# A minibinder against 2,3,4,5-tetrahydropyridine-2,6-dicarboxylate N-acetyltransferase

The starting design, an 82-residue minibinder, lays its first helix, fourth helix and tail against strands and loops of 2,3,4,5-tetrahydropyridine-2,6-dicarboxylate N-acetyltransferase from Bacillota. All structures and outcomes here are computed predictions rather than measurements.

Target sequence: MIRNYKDNIPVIHESCFVAESADIIGRVSLEENCSIWFGAVIRGDCNFIHIGKGSNIQDNCTVHVGHKEAVKIGEYVTVGHNAIIHGCKIGSNTLIGMGAVILNNAEIGEGTIIGAGSLVTENKKIPSGVLCMGSPAKVIRELTEEEKRRIKESAKFYLEEMKGYK

Starting design: SEPVPMPVQDAEAVGEVVREEYGEEANEVVDRMVELYRENIDASVEELEELAAQLGFSEDQQEIADTILFYYRQFELTFNYV

A model of the two together, with the target as the first chain:
Amino acid sequence: MIRNYKDNIPVIHESCFVAESADIIGRVSLEENCSIWFGAVIRGDCNFIHIGKGSNIQDNCTVHVGHKEAVKIGEYVTVGHNAIIHGCKIGSNTLIGMGAVILNNAEIGEGTIIGAGSLVTENKKIPSGVLCMGSPAKVIRELTEEEKRRIKESAKFYLEEMKGYK
Amino acid sequence: SEPVPMPVQDAEAVGEVVREEYGEEANEVVDRMVELYRENIDASVEELEELAAQLGFSEDQQEIADTILFYYRQFELTFNYV
């Protein structure tokens, strides 16, 4: 369900897919070709949420803000099932593994992978181009250029998959 | 997608992170876990857990091994499901 919060109306590009069971509330902007999957909750009540083109927010994700912490998600980002994105910045061409938790003022560089089930704590700065895993998350290694390209191609896979639901 | 087994070099990279976390007491555990993985490259993480349980680790060593196995499981989930 798409809802206003006070005078704030979600701005959703017409090319986006939004599952019937997803909730999008308040100051939320979705650029071209985003997909918001079943049971996801995106709530921009006390701050704004911006999601760049071609990004996917998978089933049962929570995207929420703090009073001082907006959410900015770049282009061609994959946010895996049941992830929590809270008041943070995520660079383009990044994969957030299923069940990961990203907390206030964390910044995730572009072309990076956050491993499934990881906890990225408040104010943490994760470099571009790395594999980061654990609770709390730690940099394991740099990604290869092929892996970076595959992340972007995986995001494009969701562009194709959403056509079956539109 | 086809399951993606973890490359041996990623098992080694996980080992280095664990050495930094636990210090010298991790060295024997890391060495044995990396070797276990090299000998069983096609094993699932569940199978590796069973094999690791037979290595005779002390309680403190088993805690370190469990940390390594948790990273291996994160790799498996990360690369085979999204």
């Amino acid at each position: 369900m798409i809802r206003n919060y006070k005078d704030n109306i979600p701005v959703i590009h017409e090319s986006c897919f939004v599952a019937e069971s997803a909730d999008i509330i308040g100051r939320v902007s979705l650029e071209e070709n985003c997909s918001i999957w079943f049971g996801a909750v995106i709530r921009g009540d006390c701050n704004f949420i911006h999601i760049g083109k071609g990004s996917n927010i998978q089933d049962n994700c929570t995207v929420h803000v703090g009073h001082k912490e907006a959410v900015k998600i770049g282009e061609y980002v994959t946010v895996g099932h049941n992830a929590i994105i809270h008041g943070c910045k995520i660079g383009s061409n990044t994969l957030i593994g299923m069940g990961a938790v990203i907390l206030n003022n964390a910044e995730i560089g572009e072309g990076t992978i956050i491993g499934a089930g990881s906890l990225v704590t408040e104010n943490k700065k994760i470099p571009s181009g790395v594999l980061c895993m654990g609770s709390p998350a730690k940099v394991i290694r740099e990604l290869t250029e092929e892996e970076k390209r595959r992340i972007k191609e995986s995001a494009k896979f969701y562009l194709e998959e959403m056509k079956g639901y539109k | 997608s086809e399951p993606v087994p973890m490359p041996v070099q990623d098992a080694e990279a996980v080992g280095e992170v664990v050495r930094e976390e636990y210090g010298e007491e991790a060295n024997e555990v890391v060495d044995r876990m990396v070797e276990l993985y090299r000998e069983n490259i096609d094993a699932s993480v569940e199978e590796l857990e069973e094999l690791a349980a037979q290595l005779g680790f002390s309680e403190d060593q088993q805690e370190i091994a469990d940390t390594i196995l948790f990273y291996y499981r994160q790799f498996e989930l990360t690369f085979n499901y999204v």

Helix 1 meets the target's Lys138, Ile140 and Arg141. Helix 4 covers the target's hydrophobic Ile113, Leu131 and Met133 and hydrogen-bonds to nearby loops. Each round edits the working design, the best binder so far, and is compared with it.

## 1. Phe70Asp

Q: Phe70, in helix 4, has no stable contact with the target. What does Phe70Asp do?

A: Predicted binding hardly moves, and the edit is not kept. Aspartate also stays clear of the target, which may explain the tolerance, although binder Gln74 loses its hydrogen bond to target Ser118.

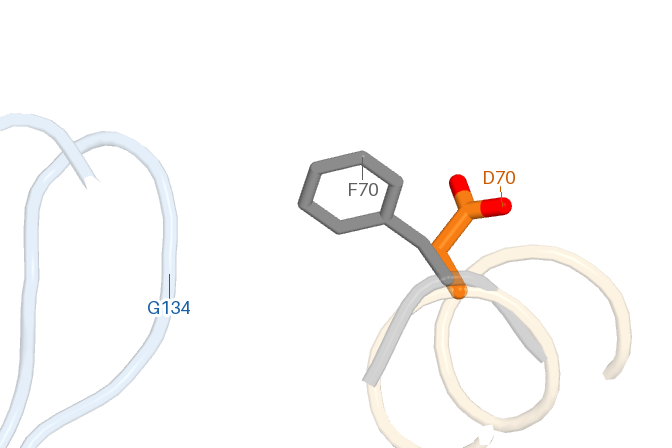
Phe70Asp near target Gly134, with the old side chain gray, the new one orange and the target blue. In every panel, a dashed line is a polar contact in that particular model; the text goes by what most predictions agree on, which may be fewer bonds.

## 2. Leu77Asp

Q: Leu77, in helix 4, grazes target Met98 and Ala116. How does Leu77Asp fare?

A: It is predicted to boost binding and joins the working design. Asp77 grazes the same residues, while binder Tyr71 gains contact with target Gly134, and binder Phe79 with target Arg150. A polar group may suit this lightly buried edge better than leucine.

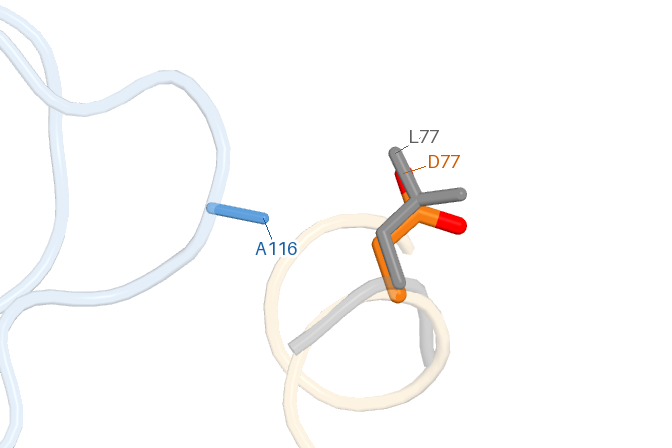
Leu77Asp beside target Ala116.

## 3. Thr78Ile

Q: Thr78, in helix 4, rests on target Gly115 and hydrogen-bonds to the backbone of Ala116. What follows from Thr78Ile?

A: Predicted binding diminishes sharply, so threonine stays. The binder can no longer be placed reliably. Isoleucine replaces the hydroxyl with a larger nonpolar group, probably sacrificing the hydrogen bond and crowding the loop.

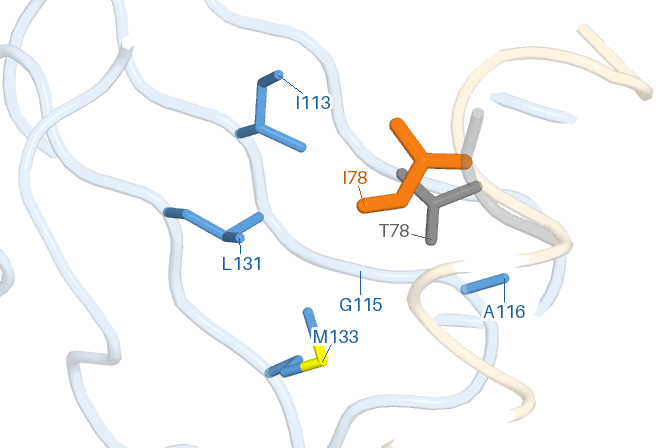
Thr78Ile among target Ile113, Gly115, Ala116, Leu131 and Met133.

## 4. Pro7Ser + Tyr72Trp

Q: Neither Pro7, in a loop, nor Tyr72, in helix 4, steadily touches the target. What does Pro7Ser + Tyr72Trp do?

A: The pair is predicted to diminish binding and is dropped. Both new residues remain off the interface. Contacts shift elsewhere, with target Arg150 trading binder Phe79 for the backbone of binder Glu2, but they neither explain the loss nor single out one edit.

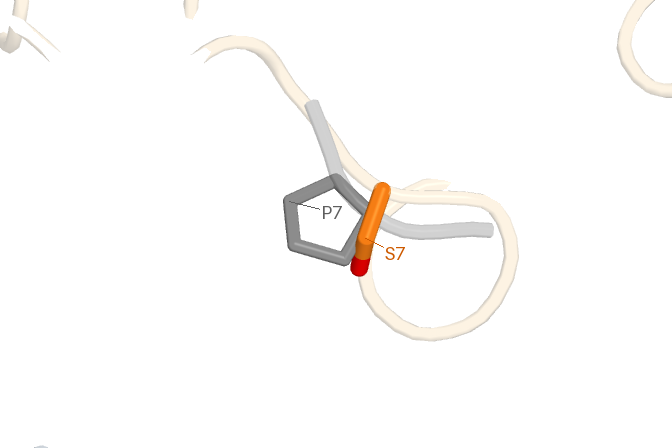
Pro7Ser, with no target residue near enough to draw.

## 5. Glu21Tyr

Q: Glu21, in helix 1, lies just within reach of target Lys138. What happens with Glu21Tyr?

A: Binding is predicted to diminish greatly, and Glu21 remains. No dependable bound arrangement emerges. Losing a negative charge near the lysine may matter, though so light a contact hardly accounts for the size of the effect.

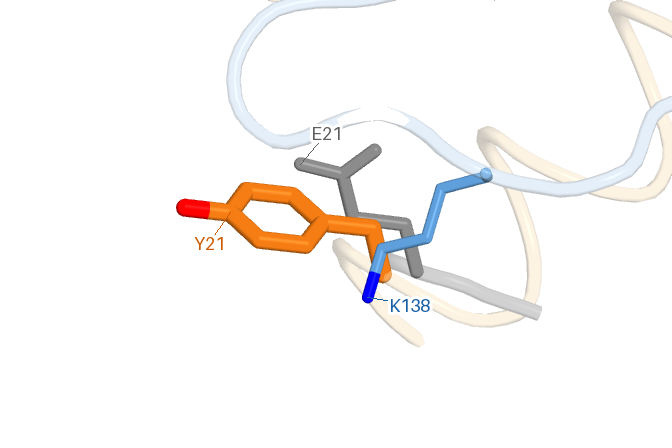
Glu21Tyr beside target Lys138.

## 6. Tyr71Leu

Q: Tyr71, in helix 4, lies against target Met133, Gly134 and Ile140. How does Tyr71Leu compare?

A: Predicted binding is about level, and the working design keeps tyrosine. Leucine retains only the Met133 contact, but binder Phe75 settles onto target Leu131 and Met133, perhaps compensating.

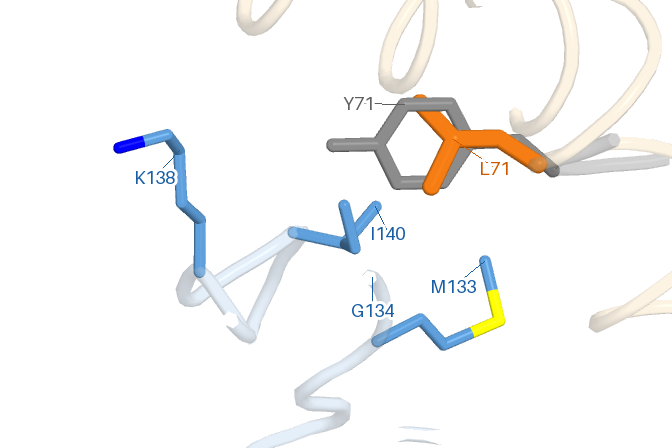
Tyr71Leu with target Met133, Gly134, Lys138 and Ile140.

## 7. Phe75Trp

Q: Phe75, in helix 4, brushes target Met133 and Arg141. What does Phe75Trp bring?

A: A large boost in binding is predicted, and the edit is carried forward. Trp75 packs against target Met133, although binder Phe79 loses contact with target Glu147 and Arg150. The broader indole ring probably covers hydrophobic surface that phenylalanine only just reaches.

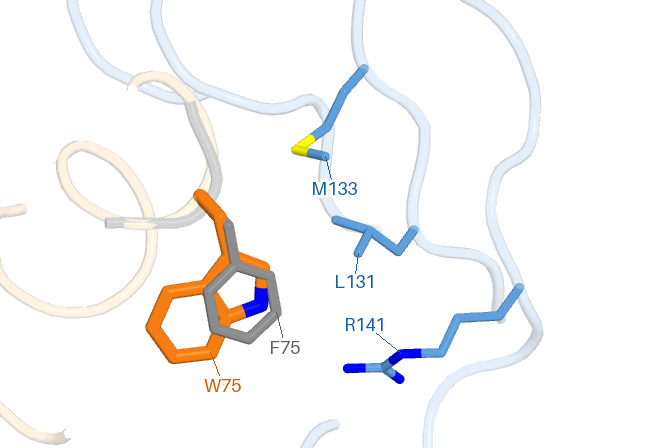
Phe75Trp with target Leu131, Met133 and Arg141.

## 8. Tyr71Trp

Q: Binder Tyr71 still spans target Met133, Gly134 and Ile140. What comes of Tyr71Trp?

A: The edit is predicted to diminish binding greatly and is set aside. Trp71 adds target Gly117 and Ser135 but leaves Ile140. Despite some gains elsewhere, binder Val17 loses its packing and binder Gln74 its bond to target Ser118. The larger ring may push these anchors out of place.

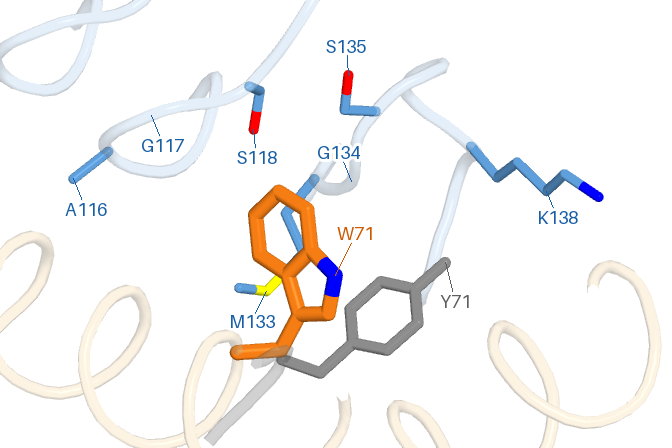
Tyr71Trp among target residues including Gly117, Ser118, Met133, Gly134 and Ser135.

## 9. Tyr71Arg + Phe79Tyr

Q: Along helix 4, Tyr71 covers target Met133, Gly134 and Ile140, and Phe79 covers target Ile113 and Leu131. What about Tyr71Arg + Phe79Tyr?

A: Together they strongly diminish predicted binding, and neither is kept. Arg71 only skims the target, whereas Tyr79 holds its packing and adds a hydrogen bond to target Glu147. Lost hydrophobic cover at position 71 is a plausible cause, but the two effects cannot be separated.

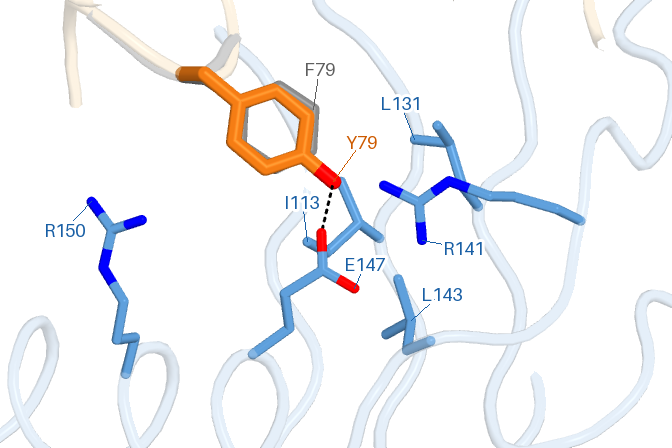
Phe79Tyr with target residues including Ile113, Leu131 and Glu147.

## 10. Val17Lys + Trp75Tyr

Q: Val17, in helix 1, sits against target Lys138 and Ile140, and binder Trp75 against target Met133. How does Val17Lys + Trp75Tyr fare?

A: Modelled binding diminishes steeply, so both edits are dropped. With no trustworthy placement, the new contacts are unknown. Lysine may repel target Lys138, and tyrosine may cover Met133 less fully.

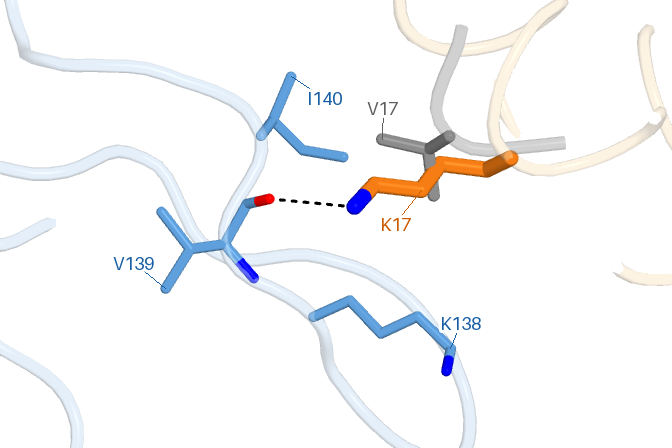
Val17Lys beside target Lys138, Val139 and Ile140.

## 11. Ala13Trp

Q: Ala13, in helix 1, lightly touches target Ile140. What does Ala13Trp do?

A: It is predicted to diminish binding, and alanine stays. Trp13 lies against target Arg141, and binder Phe79 regains target Glu147. These added contacts do not explain the loss.

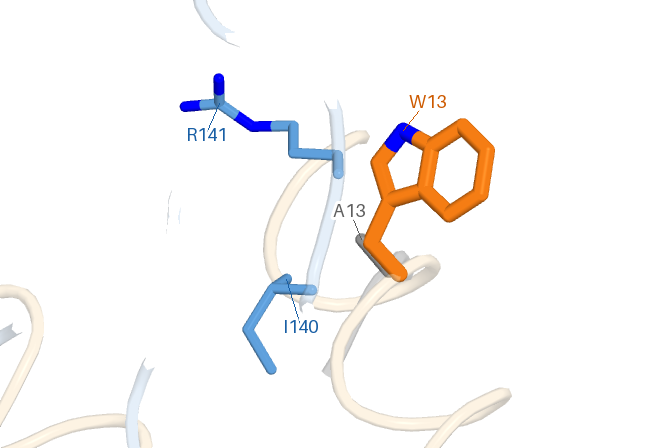
Ala13Trp near target Ile140 and Arg141.

## 12. Glu25Ala

Q: Glu25, in helix 2, makes no lasting target contact. What follows from Glu25Ala?

A: Predicted binding is essentially unchanged, and the working design stands. Alanine makes no contact either, as expected away from the interface.

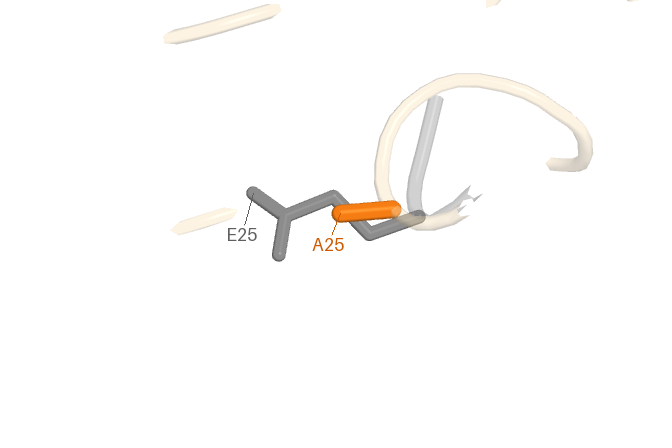
Glu25Ala, with no target residue close enough to show.

## 13. Tyr81Gly

Q: Tyr81, in the binder's tail, leans on target Met98. What happens with Tyr81Gly?

A: Little changes in predicted binding, and tyrosine is retained. Glycine scarcely reaches Met98, which suggests that the ring's contact contributes little.

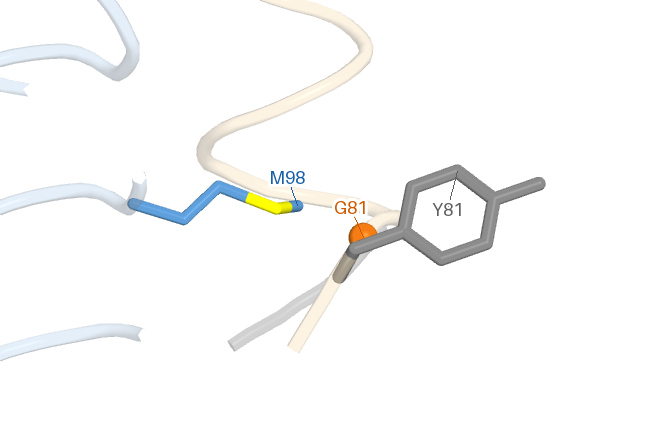
Tyr81Gly beside target Met98.

## 14. Val14Ile + Val82Gln

Q: Val14, in helix 1, grazes target Met133 and Ile140, while the binder's terminal Val82 rests on target Leu95. How does Val14Ile + Val82Gln compare?

A: The pair is predicted to boost binding, and both enter the working design. Ile14 packs against Met133 and Gln82 keeps the Leu95 contact, while binder Tyr81 loosens from target Met98. Isoleucine's extra carbon may fill a gap, and glutamine may suit an exposed chain end, but neither can be credited alone.

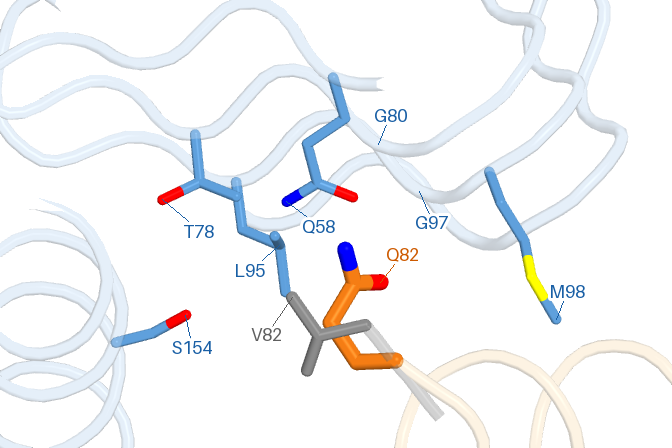
Val82Gln with target residues including Gln58, Leu95, Gly97 and Met98.

## 15. Thr78His

Q: Binder Thr78 still meets target Gly115 and the Ala116 backbone. What does Thr78His do?

A: Binding is expected to diminish sharply, so threonine remains. His78 keeps both interactions and reaches target Ile113, which binder Phe79 loses. Binder Gln74 also parts from target Ser118 and Met133. Since isoleucine and histidine are both larger than threonine, limited room could explain both outcomes.

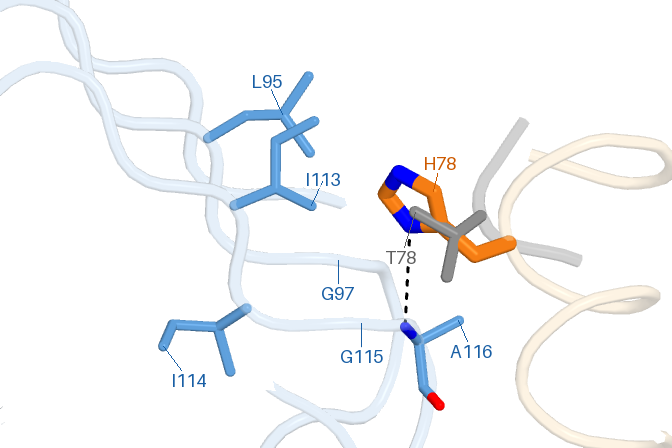
Thr78His with target residues including Ile113, Gly115 and Ala116.

## 16. Val17His + Tyr81Leu

Q: Binder Val17 contacts target Lys138 and Ile140, and binder Tyr81 now just brushes target Met98. What comes of Val17His + Tyr81Leu?

A: This pair greatly diminishes predicted binding and is discarded. His17 keeps valine's partners and Leu81 settles on Met98, but binder Tyr71 loses target Ile140. Given that position 81 tolerates glycine, the bulkier, more polar histidine is the likelier cause, though it is not tested alone.

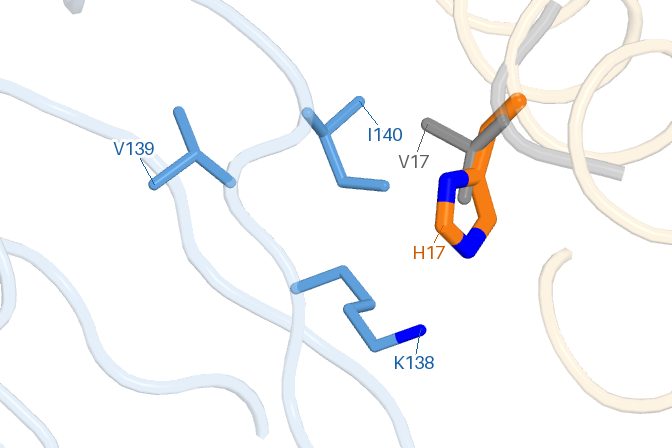
Val17His beside target Lys138, Val139 and Ile140.

## 17. Asp77Tyr

Q: Binder Asp77 now sits against target Met98. How does Asp77Tyr fare?

A: The edit is predicted to diminish binding, and aspartate stays. Tyr77 only skims target Met98 and Ala116. Like leucine, it may place hydrophobic bulk where little can be buried.

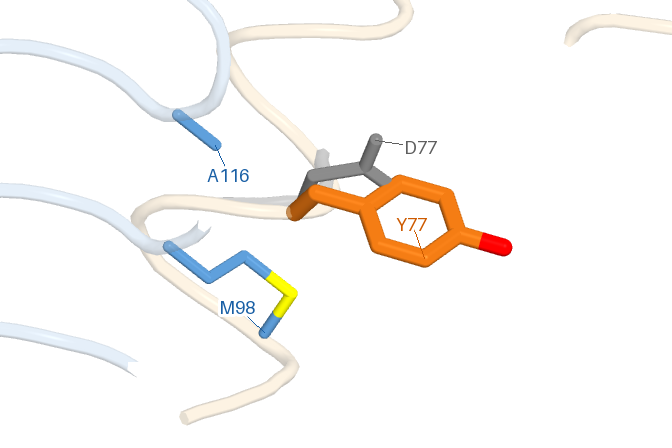
Asp77Tyr near target Met98 and Ala116.

## The final design

The best design carries Val14Ile + Phe75Trp + Leu77Asp + Val82Gln, which together are predicted to boost binding greatly over the start. Its interface is modelled with confidence.

Final sequence: SEPVPMPVQDAEAIGEVVREEYGEEANEVVDRMVELYRENIDASVEELEELAAQLGFSEDQQEIADTILFYYRQWEDTFNYQ

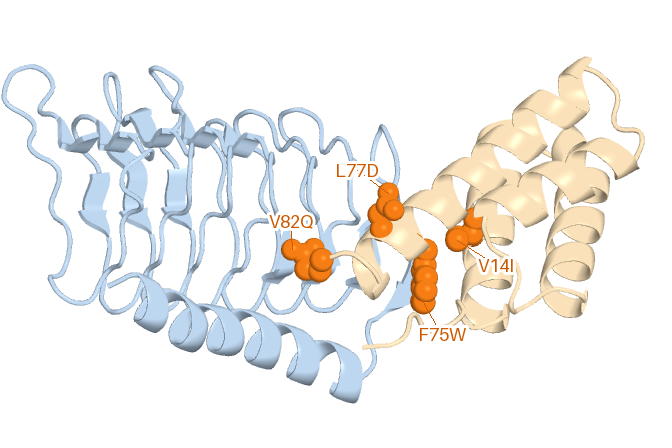
The final complex, with the target pale blue, the binder pale orange and side chains that differ from the start as orange spheres.

## What this target wants

The predictions favor closely fitted hydrophobic cover over the target's strands. Binder Trp75 on target Met133 gives the clearest gain, with binder Ile14 and Tyr71 sharing that surface. Binder Val17 covers target Lys138 and Ile140, and binder Phe79 covers target Ile113 and Leu131.

Among polar binder residues, they favor small, hydrogen-bonding Thr78 against the target backbone and acidic side chains at 21 and 77. Binder Asp10 forms a salt bridge with target Arg141, and binder Gln74 hydrogen-bonds to target Ala116, Ser118 and Gly134, although neither is tested by an edit. Binder positions 25, 70 and 81 appear tolerant, 71 accepts leucine and 82 accepts glutamine.

The predictions disfavor larger residues at binder position 78, tryptophan at 13 or 71, and tyrosine at 21 or 77. Paired edits also caution against lysine or histidine at 17 and arginine at 71. A bigger side chain seems to help where it fills available space without displacing neighboring anchors.